# Supplementary Note: An Antibody Fv on the W103 Face of a Bacterial Acetyltransferase

## The target face and the starting design

A tryptophan on the target's surface, set among helix residues and flanked by strands, gives this site its character. The target is a GCN5-related N-acetyltransferase from Bacteria, and the binder is an antibody Fv with a heavy chain (HC) and a light chain (LC). Every structure and every binding outcome below is a computational estimate; nothing has been measured.

Target sequence: MIHIRPADKRDAPTVFPWRNSENVRKSSLSSQKINWEAHNAWFNASLLSQEKRLFMIESQNMAVGCLRFDFLENDAVEISIYLDPLQCGKGYGKEGLLQGIAWLSNAGFNFKKIIAKILPENVISKALFQSVGFNPKYEVFELELT

Starting design: VH: QVQLQESGAEVMKPGASVKISCKATGYISTNGIYEWVKQRPGHGLEWIGEIFPSNNYIYYNEKFKGKATFTADTSSNTAYMQLSSLTSEDSAVYYCARKVNRNYYWGQGTTLTVSS VL: DIELTQSPATLSVTPGDSVSLSCRASQSVRKNLHWYQQKSHESPRLLIKYASELDSGIPSRFSGSGSGTDFTLSINSVETEDFGMYFCQQVRGKPITFGGGTKLEIK

Co-folded model of the target and the binder:
């Protein structure tokens, strides 16, 4: 059984290695690891932002993941999930998403859809989000210019 | 069709604690968020915070951290707010409200009087 | 915190007048603003949700408009039952906040 709770600044060290995972780094312009100072600044700014909501996913008082909601233009909310790599395969991702979506749906925000941005090669995340009812919509192709 | 019934008026001495209840009845979803609001004459409405019992999400307005504590009993559809270390500034009407999707329901209010 | 400023503080009118009440937010709340009526010794009554959506059972003489930081509650042809306090509430940012209120009173 898991539950979610609002994140606070003491969670930044816990989330750091999850966010610094190979999957997250592949989505940046640089393949280099995120340094602690940049992560801590981002994390604390996210806690203060009215356009973001951060939650910890906990099992038996142990942090197993982090949920993030980003409130976007045009009545959309982006959801992101970071799991402890050592806690994968235990259903925590699915249950965390379901509980986060339940909270979001009842919190009284004015929005029309929830989106997830998933890299084409991330088959694990695709399966996870499809398991809670997300459907793929489109792909983004880029041409890099020098 | 959803009704919120708060506990009755309270008269308390400074330094005491009080626990106000908010019971939801009627056709109710298990996924409701309970909110608490303070109203003093001349001070308008102040949001104290909220609790989502389904996943133990709690958020306190910073002004009320250490003053208010939220709990809930999902089996009885009842939310509770405890106010501690009461002072005359805590004399007010306290409302609970319940939010489900785009619907809002308000309790009748609980009048708290703190006097020596 | 997102501050809500309501104006005027008091509005004195004769039944049959049409009025507009203003609510201004210190930062954008998009459409996440509600309007309440509160009569003496009663709980708040939701009138308008999400800036412009009339709540169930509210008379059509009430309407809301606005987005971002500037919002208006309009009452066409005020009736005697409409006198009381009116509050705006933003639900975009935490903590959730209310305006200071506008008292609508008989002239």
């Amino acid at each position: 059984m898991i539950h979610i709770r609002p994140a606070d600044k003491r969670d930044a060290p816990t989330v750091f290695p999850w966010r610094n995972s190979e999957n997250v780094r592949k989505s940046s312009l640089s393949s280099q690891k995120i340094n602690w100072e940049a992560h801590n600044a981002w994390f604390n700014a996210s806690l203060l932002s009215q356009e973001k909501r951060l939650f910890m996913i906990e099992s038996q008082n142990m942090a197993v993941g982090c949920l993030r909601f980003d409130f976007l233009e045009n009545d959309a909310v982006e959801i992101s999930i970071y799991l402890d790599p050592l806690q994968c395969g235990k259903g925590y991702g699915k249950e965390g998403l379901l509980q986060g979506i339940a909270w979001l749906s009842n919190a009284g925000f004015n929005f029309k859809k929830i989106i997830a941005k998933i890299l084409p090669e991330n088959v694990i995340s695709k399966a996870l989000f499809q398991s809670v009812g997300f459907n793929p919509k489109y792909e983004v192709f880029e041409l890099e210019l020098t | 069709q959803v009704q919120l019934q708060e506990s009755g008026a309270e008269v308390m001495k400074p330094g005491a604690s009080v626990k106000i209840s908010c019971k939801a009845t009627g056709y109710i979803s298990t996924n409701g968020i309970y909110e608490w609001v303070k109203q003093r004459p001349g001070h308008g409405l102040e949001w104290i915070g909220e609790i989502f019992p389904s996943n133990n999400y709690i958020y306190y307005n910073e002004k009320f951290k250490g003053k208010a504590t939220f709990t809930a009993d999902t089996s009885s559809n009842t939310a509770y707010m405890q106010l501690s270390s009461l002072t005359s500034e805590d004399s007010a009407v306290y409302y609970c409200a319940r939010k489900v999707n785009r619907n809002y329901y308000w309790g009748q209010g609980t009048t708290l009087t703190v006097s020596s | 915190d997102i501050e809500l400023t309501q104006s005027p503080a008091t509005l004195s009118v004769t039944p049959g007048d049409s009025v507009s009440l203003s609510c201004r937010a210190s930062q954008s709340v998009r459409k996440n603003l509600h309007w309440y009526q509160q009569k003496s010794h009663e709980s708040p009554r939701l009138l308008i949700k999400y800036a412009s959506e009339l709540d169930s059972g509210i008379p059509s003489r009430f309407s809301g408009s606005g987005s971002g930081t500037d919002f208006t509650l309009s009452i066409n042809s005020v009736e005697t039952e409409d006198f009381g306090m009116y509050f705006c509430q933003q639900v975009r940012g935490k903590p959730i906040t209310f305006g200071g209120g506008t008292k609508l009173e008989i002239k």

Residues are numbered sequentially along each chain, not by an antibody scheme. The tryptophan is W103. In the starting model, HC F52 and HC Y57 pack against it, while HC I33, K99 and N101 sit near N106 and A107. On the other side, LC R30 and R92 form salt bridges with the acidic E51, and LC N32 and Y50 reach the loop at G108 and N110. Each candidate below starts from the best design so far, and its swaps are carried forward only if it is predicted to bind better.

## HC position 57 and the P6, F55 and W103 patch

With HC Y57V/I58N, predicted binding comes out weaker than for the best design so far. Y57, in CDR-H2, packs on target P6, F55 and W103, and its neighbor I58 only grazes P6. The model gives no dependable pose for the candidate, so its new contacts cannot be read. Valine is smaller than tyrosine and has no ring, which may leave the patch poorly covered.

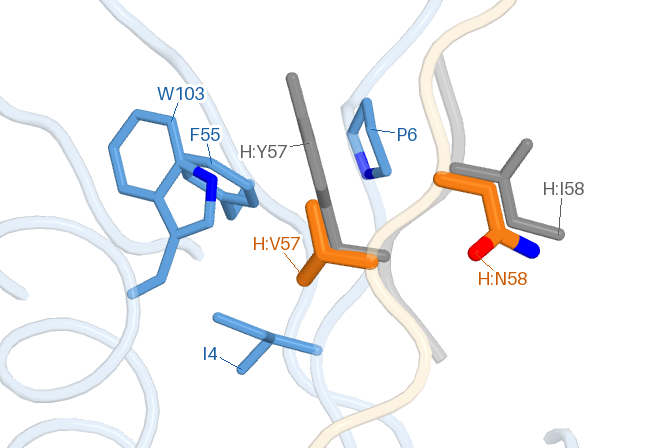
HC Y57V/I58N near target I4, P6, F55 and W103, with the old side chains gray, the new ones orange and the target's residues blue. In every panel, a dashed line is a polar contact in that particular model; the text goes by what most predictions agree on, which may be fewer bonds.

With HC Y57W/N101S and LC R92Y, the binder appears, by prediction, to bind the target far less tightly. Three contacts are disturbed at once: the Y57 packing, a hydrogen bond from the backbone of HC N101 to N106, and the LC R92 salt bridge with E51. Tryptophan keeps an aromatic ring at 57 but is bulkier, so a poor fit is possible. The pose is again unreliable, and no single swap can be blamed.

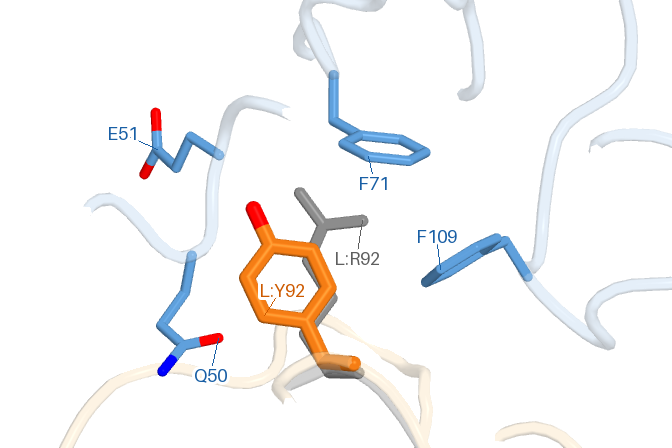
LC R92Y beside target Q50, E51, F71 and F109.

With HC Y57F/N101D and LC V91A in place, the binder is predicted to underperform the best design so far by a wide margin. Phenylalanine preserves the ring at 57 and loses only the hydroxyl, while D101 brings a negative charge close to N106. LC V91 touches G108 and F109 only lightly to begin with. Without a trustworthy pose, the contacts do not explain so large a drop.

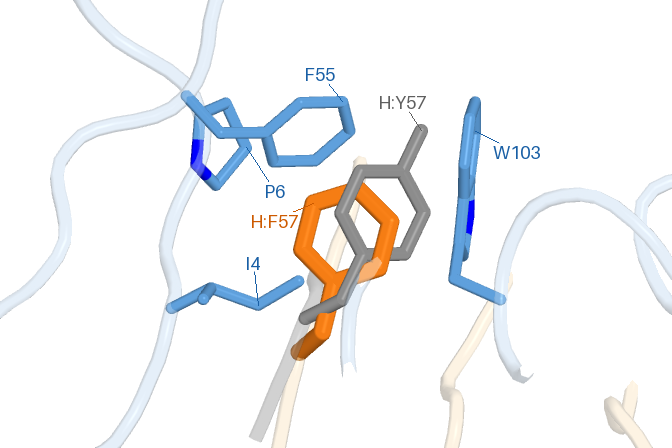
HC Y57F against target I4, P6, F55 and W103.

## HC positions 33, 52 and 55 around W103

As for HC I33F/N55I, the binder ends up binding better, according to the prediction, and becomes the best design so far. I33 packs on N106 and A107; F33 keeps both and adds W103. N55 packs on I4 and Q99, with its side chain hydrogen-bonded to the backbone of Q99; I55 gives up that bond but packs on I4, Q99 and W103. HC F52 also gains N106, and the LC R30 side chain gains a bond to the backbone of F71, whereas HC N31 loses its backbone hydrogen bond to N106. More nonpolar surface against the tryptophan is a plausible reason, though the two swaps are not separated.

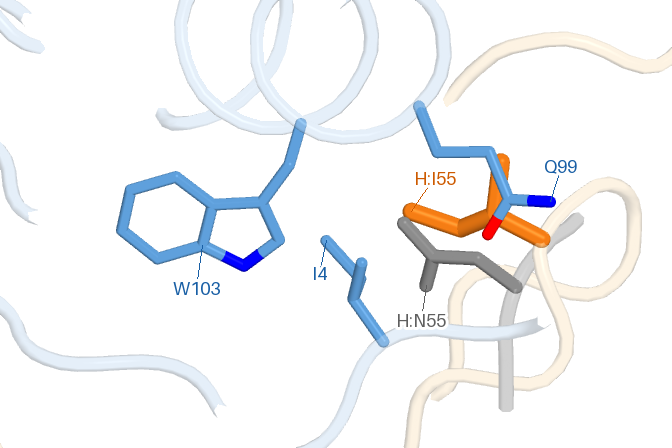
HC N55I at target I4, Q99 and W103.

Predicted binding by the HC F52K/I55P candidate trails that of the best design so far by a large margin. F52 packs on A102, W103 and N106, and I55 on I4, Q99 and W103. Lysine replaces an aromatic ring with a charged chain, which probably suits this nonpolar packing badly. No confident placement emerges, so the share owed to P55 stays unknown.

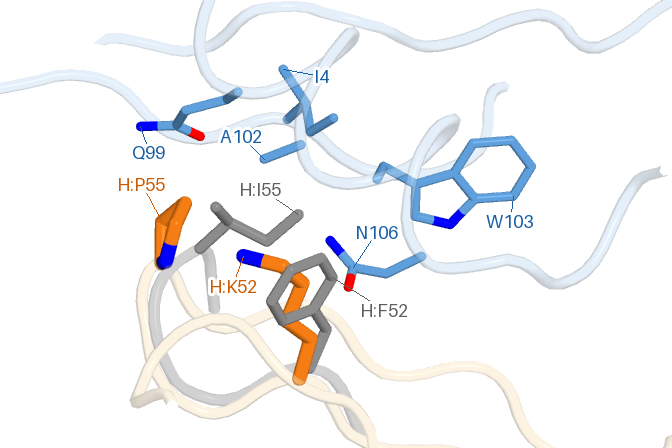
HC F52K/I55P laid onto the earlier design's pose, with target I4, Q99, A102, W103 and N106.

With HC F33L/Y57G and LC K94Y, predicted binding comes out much weaker than for the best design so far. Leucine is nonpolar but lacks the ring that packs on W103, N106 and A107. Glycine has no side chain to cover P6, F55 and W103, which is the likeliest loss here. LC K94 makes only light contact with Q50, R53 and W103, and the candidate's own pose is too uncertain to interpret.

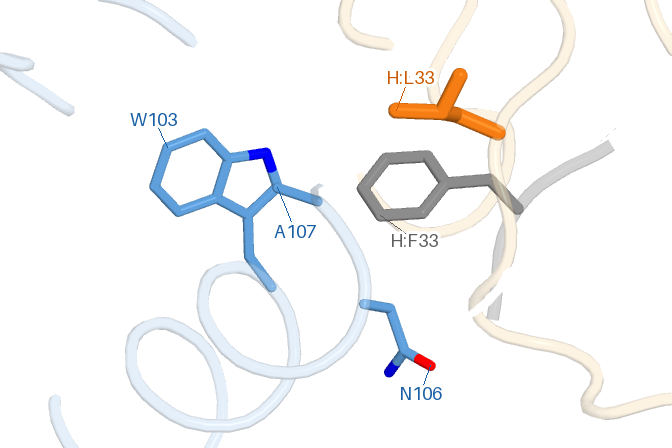
HC F33L beside target W103, N106 and A107.

With HC F52I/R102D/Y104P, the binder appears, by prediction, to bind the target less tightly. The modelled pose shifts. I52 now lies only loosely near R53, away from the tryptophan, and D102 packs on N110 where R102 hydrogen-bonded to it. P104 has no steady contact, though Y104 only brushed G108 before. Losing the aromatic ring at 52 may contribute, but the three swaps cannot be told apart.

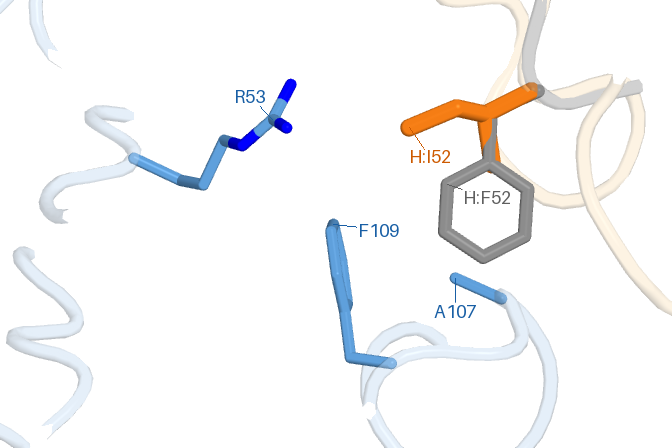
HC F52I near target R53, A107 and F109, with the old binder laid onto the new pose.

## HC CDR-H2 and its partners in other loops

With HC Y57N/I58L and LC K94L in place, the binder is predicted to underperform the best design so far. This pose can be read: N57 still packs on P6 but no longer on F55 or W103. L58 has no steady contact, L94 brushes only Q50, and F52 loses its packing on N106. The small, polar asparagine probably covers too little of the patch that tyrosine fills.

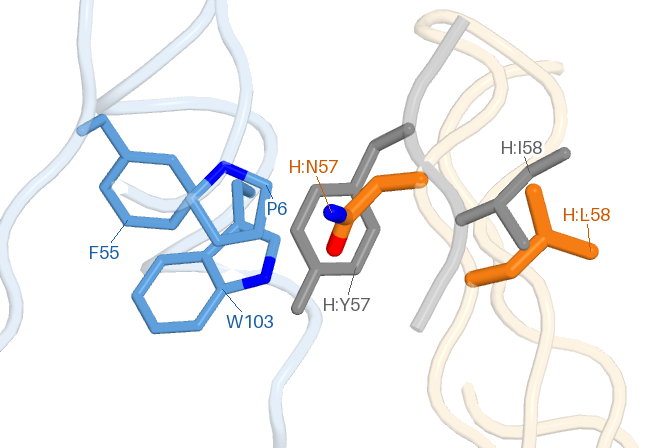
HC Y57N/I58L at target P6, F55 and W103.

As for HC F33V/N56Y and LC Y50L, the binder ends up binding far worse, according to the prediction. F33 packs on W103, N106 and A107, and N56 only skims H3 and I4. LC Y50 packs on G108 and N110 and uses its side chain to hydrogen-bond the backbone of G108. Leucine cannot make that bond, and valine is smaller than phenylalanine, but with no reliable pose the losses cannot be apportioned.

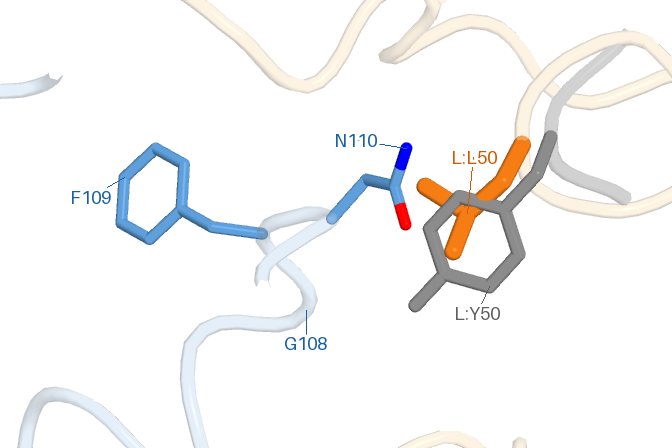
LC Y50L beside target G108, F109 and N110.

Predicted binding by the HC Y57K/N101G candidate falls far short of that of the best design so far. Lysine puts a flexible charged chain where tyrosine packs on P6, F55 and W103, a likely mismatch. Glycine at 101 could also disturb the backbone hydrogen bond to N106, but the pose is not settled enough to tell.

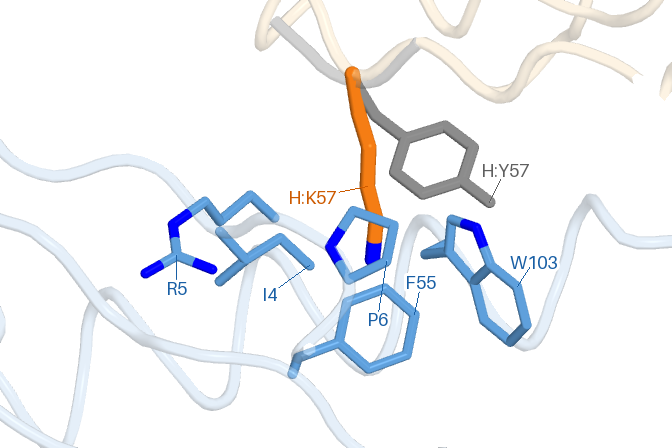
HC Y57K laid onto the earlier design's pose, with target I4, R5, P6, F55 and W103.

## The E51 and R53 edge, and the helix residues

With LC Q27S/R92Y/K94D, predicted binding comes out stronger than for the best design so far, and these swaps are carried forward. Y92 replaces the salt bridge to E51 with a hydrogen bond, packs on E51 and F71, and keeps the backbone bond to R53. D94 forms a salt bridge with R53, and its backbone bonds to Q50. S27 loses a slight touch on Q50, while HC Y59 gains packing on P6. Placing a negative rather than a positive charge near R53 is a sensible reason, though not an isolated one.

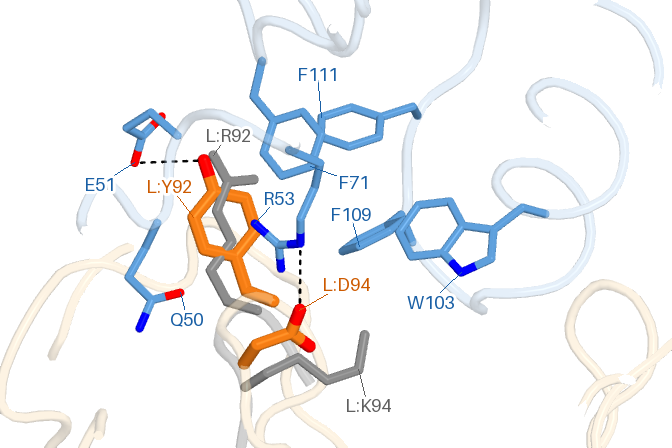
LC R92Y/K94D among target Q50, E51, R53, F71, W103, F109 and F111.

With HC F33Y/K99R, the binder appears, by prediction, to bind the target far less tightly. The modelled pose moves elsewhere: Y33 packs on R10 and P13 and hydrogen-bonds the backbone of R10, while R99 packs on R10. The earlier contacts with W103, N106 and A107 are gone from both positions. Two like charges, R99 and R10, now sit close together, which probably does not help.

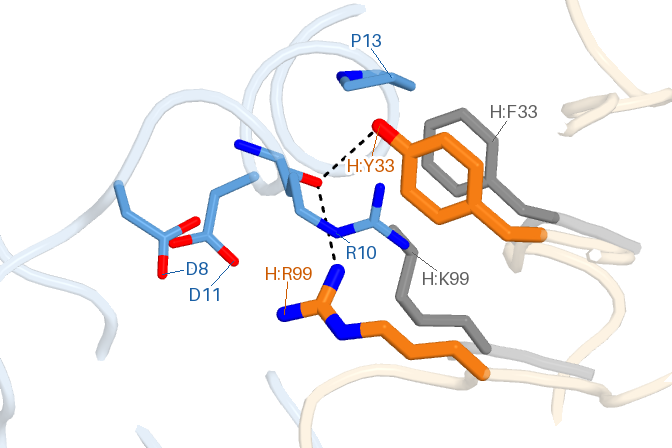
HC F33Y/K99R near target D8, R10, D11 and P13, with the old binder laid onto the new pose.

With HC F52H/Y59F and LC R30T in place, the binder is predicted to underperform the best design so far by a wide margin. LC R30 has a salt bridge with E51 and a side-chain hydrogen bond to the backbone of L72. Threonine has no charge to offer E51, a plausible cost. H52 and F59 replace side chains that pack on the helix residues and P6, and the uncertain pose leaves the three effects tangled.

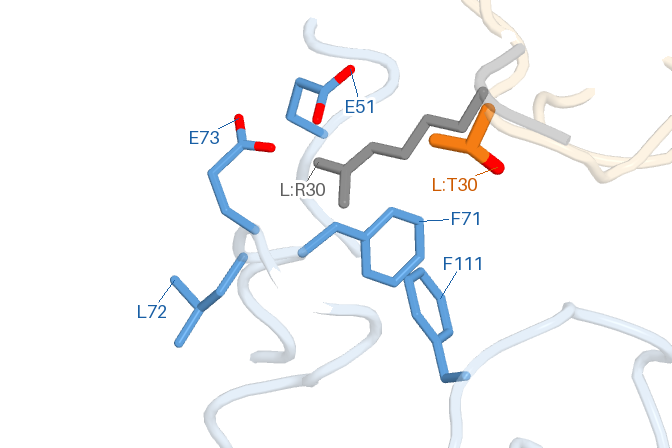
LC R30T laid onto the earlier design's pose, with target E51, F71, L72, E73 and F111.

As for LC S27Q/Y92F/P95V, the binder ends up binding better, according to the prediction, and becomes the best design so far. F92 gives up the hydrogen bond to E51 but packs on Q50, E51, F71 and F109, keeping its backbone bond to R53. G93 adds another backbone bond to R53, and D94 adds a hydrogen bond to Q50. Q27 again grazes Q50, V95 has no steady contact, and HC Y57 loses a hydrogen bond to W103. Wider nonpolar packing by F92 is the likeliest gain.

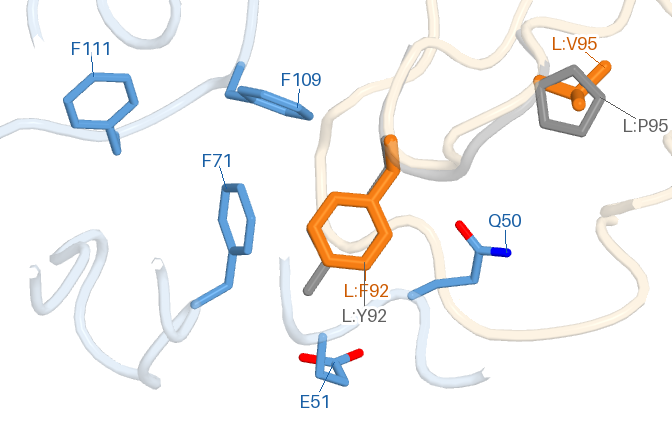
LC Y92F/P95V near target Q50, E51, F71, F109 and F111.

## HC CDR-H3 and the N106 to G108 stretch

Predicted binding by the HC F33W/Y59K/N101Y candidate falls far short of that of the best design so far. W33 keeps every packing contact of F33 and even adds a side-chain hydrogen bond to the backbone of N106. K59, however, loses the packing on P6, and Y101 swaps a backbone hydrogen bond to N106 for glancing contact with N106 and G108. I55 gains I4, and D94 trades its Q50 hydrogen bond for a salt bridge with R53. The losses at 59 and 101 may outweigh these gains.

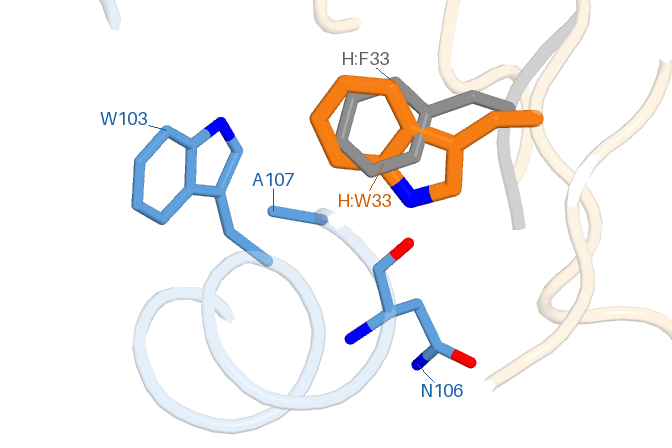
HC F33W at target W103, N106 and A107.

With HC F52Y/K99R/N101G, predicted binding comes out much weaker than for the best design so far. Y52 keeps the ring but adds a polar hydroxyl where F52 packs on A102, W103 and N106. K99 packs on A107 and bonds its backbone through the side chain, and the N101 backbone bonds to N106. All three are altered together without a dependable pose, so the contacts do not single out a cause.

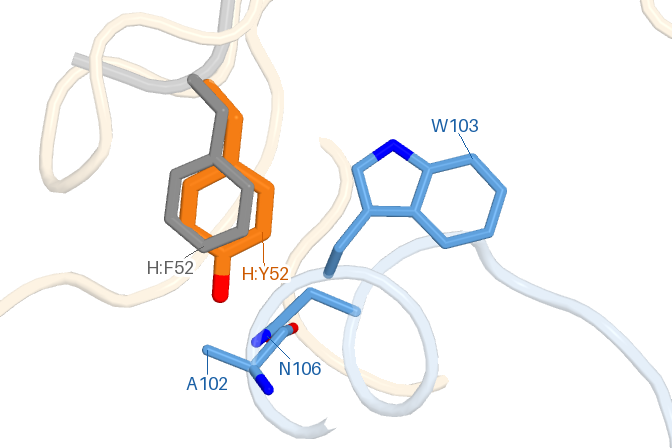
HC F52Y laid onto the earlier design's pose, with target A102, W103 and N106.

With HC K99R and LC V91Y, the binder appears, by prediction, to bind the target far less tightly. R99 retains both the packing on A107 and the hydrogen bond to its backbone. Y91 packs on G108, where V91 only skimmed G108 and F109, and D94 loses its hydrogen bond to Q50. That one loss hardly accounts for so large a drop; the greater bulk of both new side chains may matter.

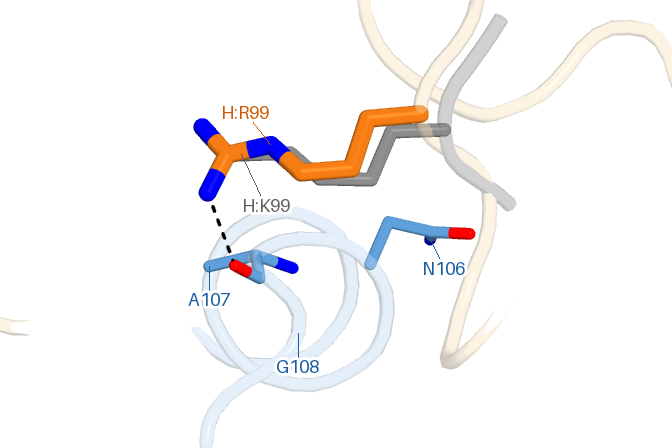
HC K99R beside target N106, A107 and G108.

## What this target wants from a binder

The overall best is the candidate that introduced LC F92. Relative to the start it carries HC I33F/N55I and LC R92F/K94D/P95V, with LC Q27 back to its original identity, and it is predicted to bind far more strongly than the starting design.

Final design: VH: QVQLQESGAEVMKPGASVKISCKATGYISTNGFYEWVKQRPGHGLEWIGEIFPSINYIYYNEKFKGKATFTADTSSNTAYMQLSSLTSEDSAVYYCARKVNRNYYWGQGTTLTVSS VL: DIELTQSPATLSVTPGDSVSLSCRASQSVRKNLHWYQQKSHESPRLLIKYASELDSGIPSRFSGSGSGTDFTLSINSVETEDFGMYFCQQVFGDVITFGGGTKLEIK

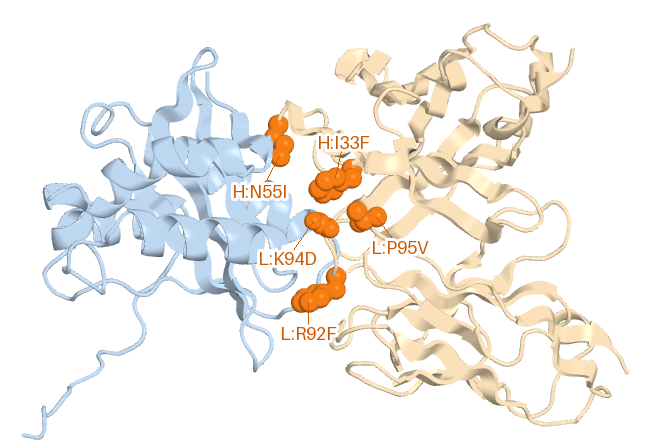
The whole final complex, with the target pale blue, the binder pale orange and the side chains that differ from the start shown as orange spheres.

The predictions favor an aromatic and nonpolar surface around W103: phenylalanine at HC 33 and 52, isoleucine at HC 55 and tyrosine at HC 57. Every replacement tried for F33, F52 or Y57 is predicted to do worse, including other aromatics, so shape seems to matter as well as ring character. Those swaps always came with others, so the cost of each remains uncertain.

Near N106 and A107, the predictions favor keeping HC K99 and N101. Arginine at 99 appears only in candidates predicted to be far worse, even where its contacts survive, and so does every replacement for N101.

On the light chain, E51 is best met by the positive charge of R30, with F92 supplying nonpolar packing across Q50, E51, F71 and F109. Acidic D94 suits the neighborhood of Q50 and R53 better than the original lysine, although its salt bridge with R53 is absent from the final model. Y50 is worth keeping for G108 and N110. What to avoid, on this evidence, is charge or lost bulk against W103, and a crowd of simultaneous changes at positions that already hold the interface.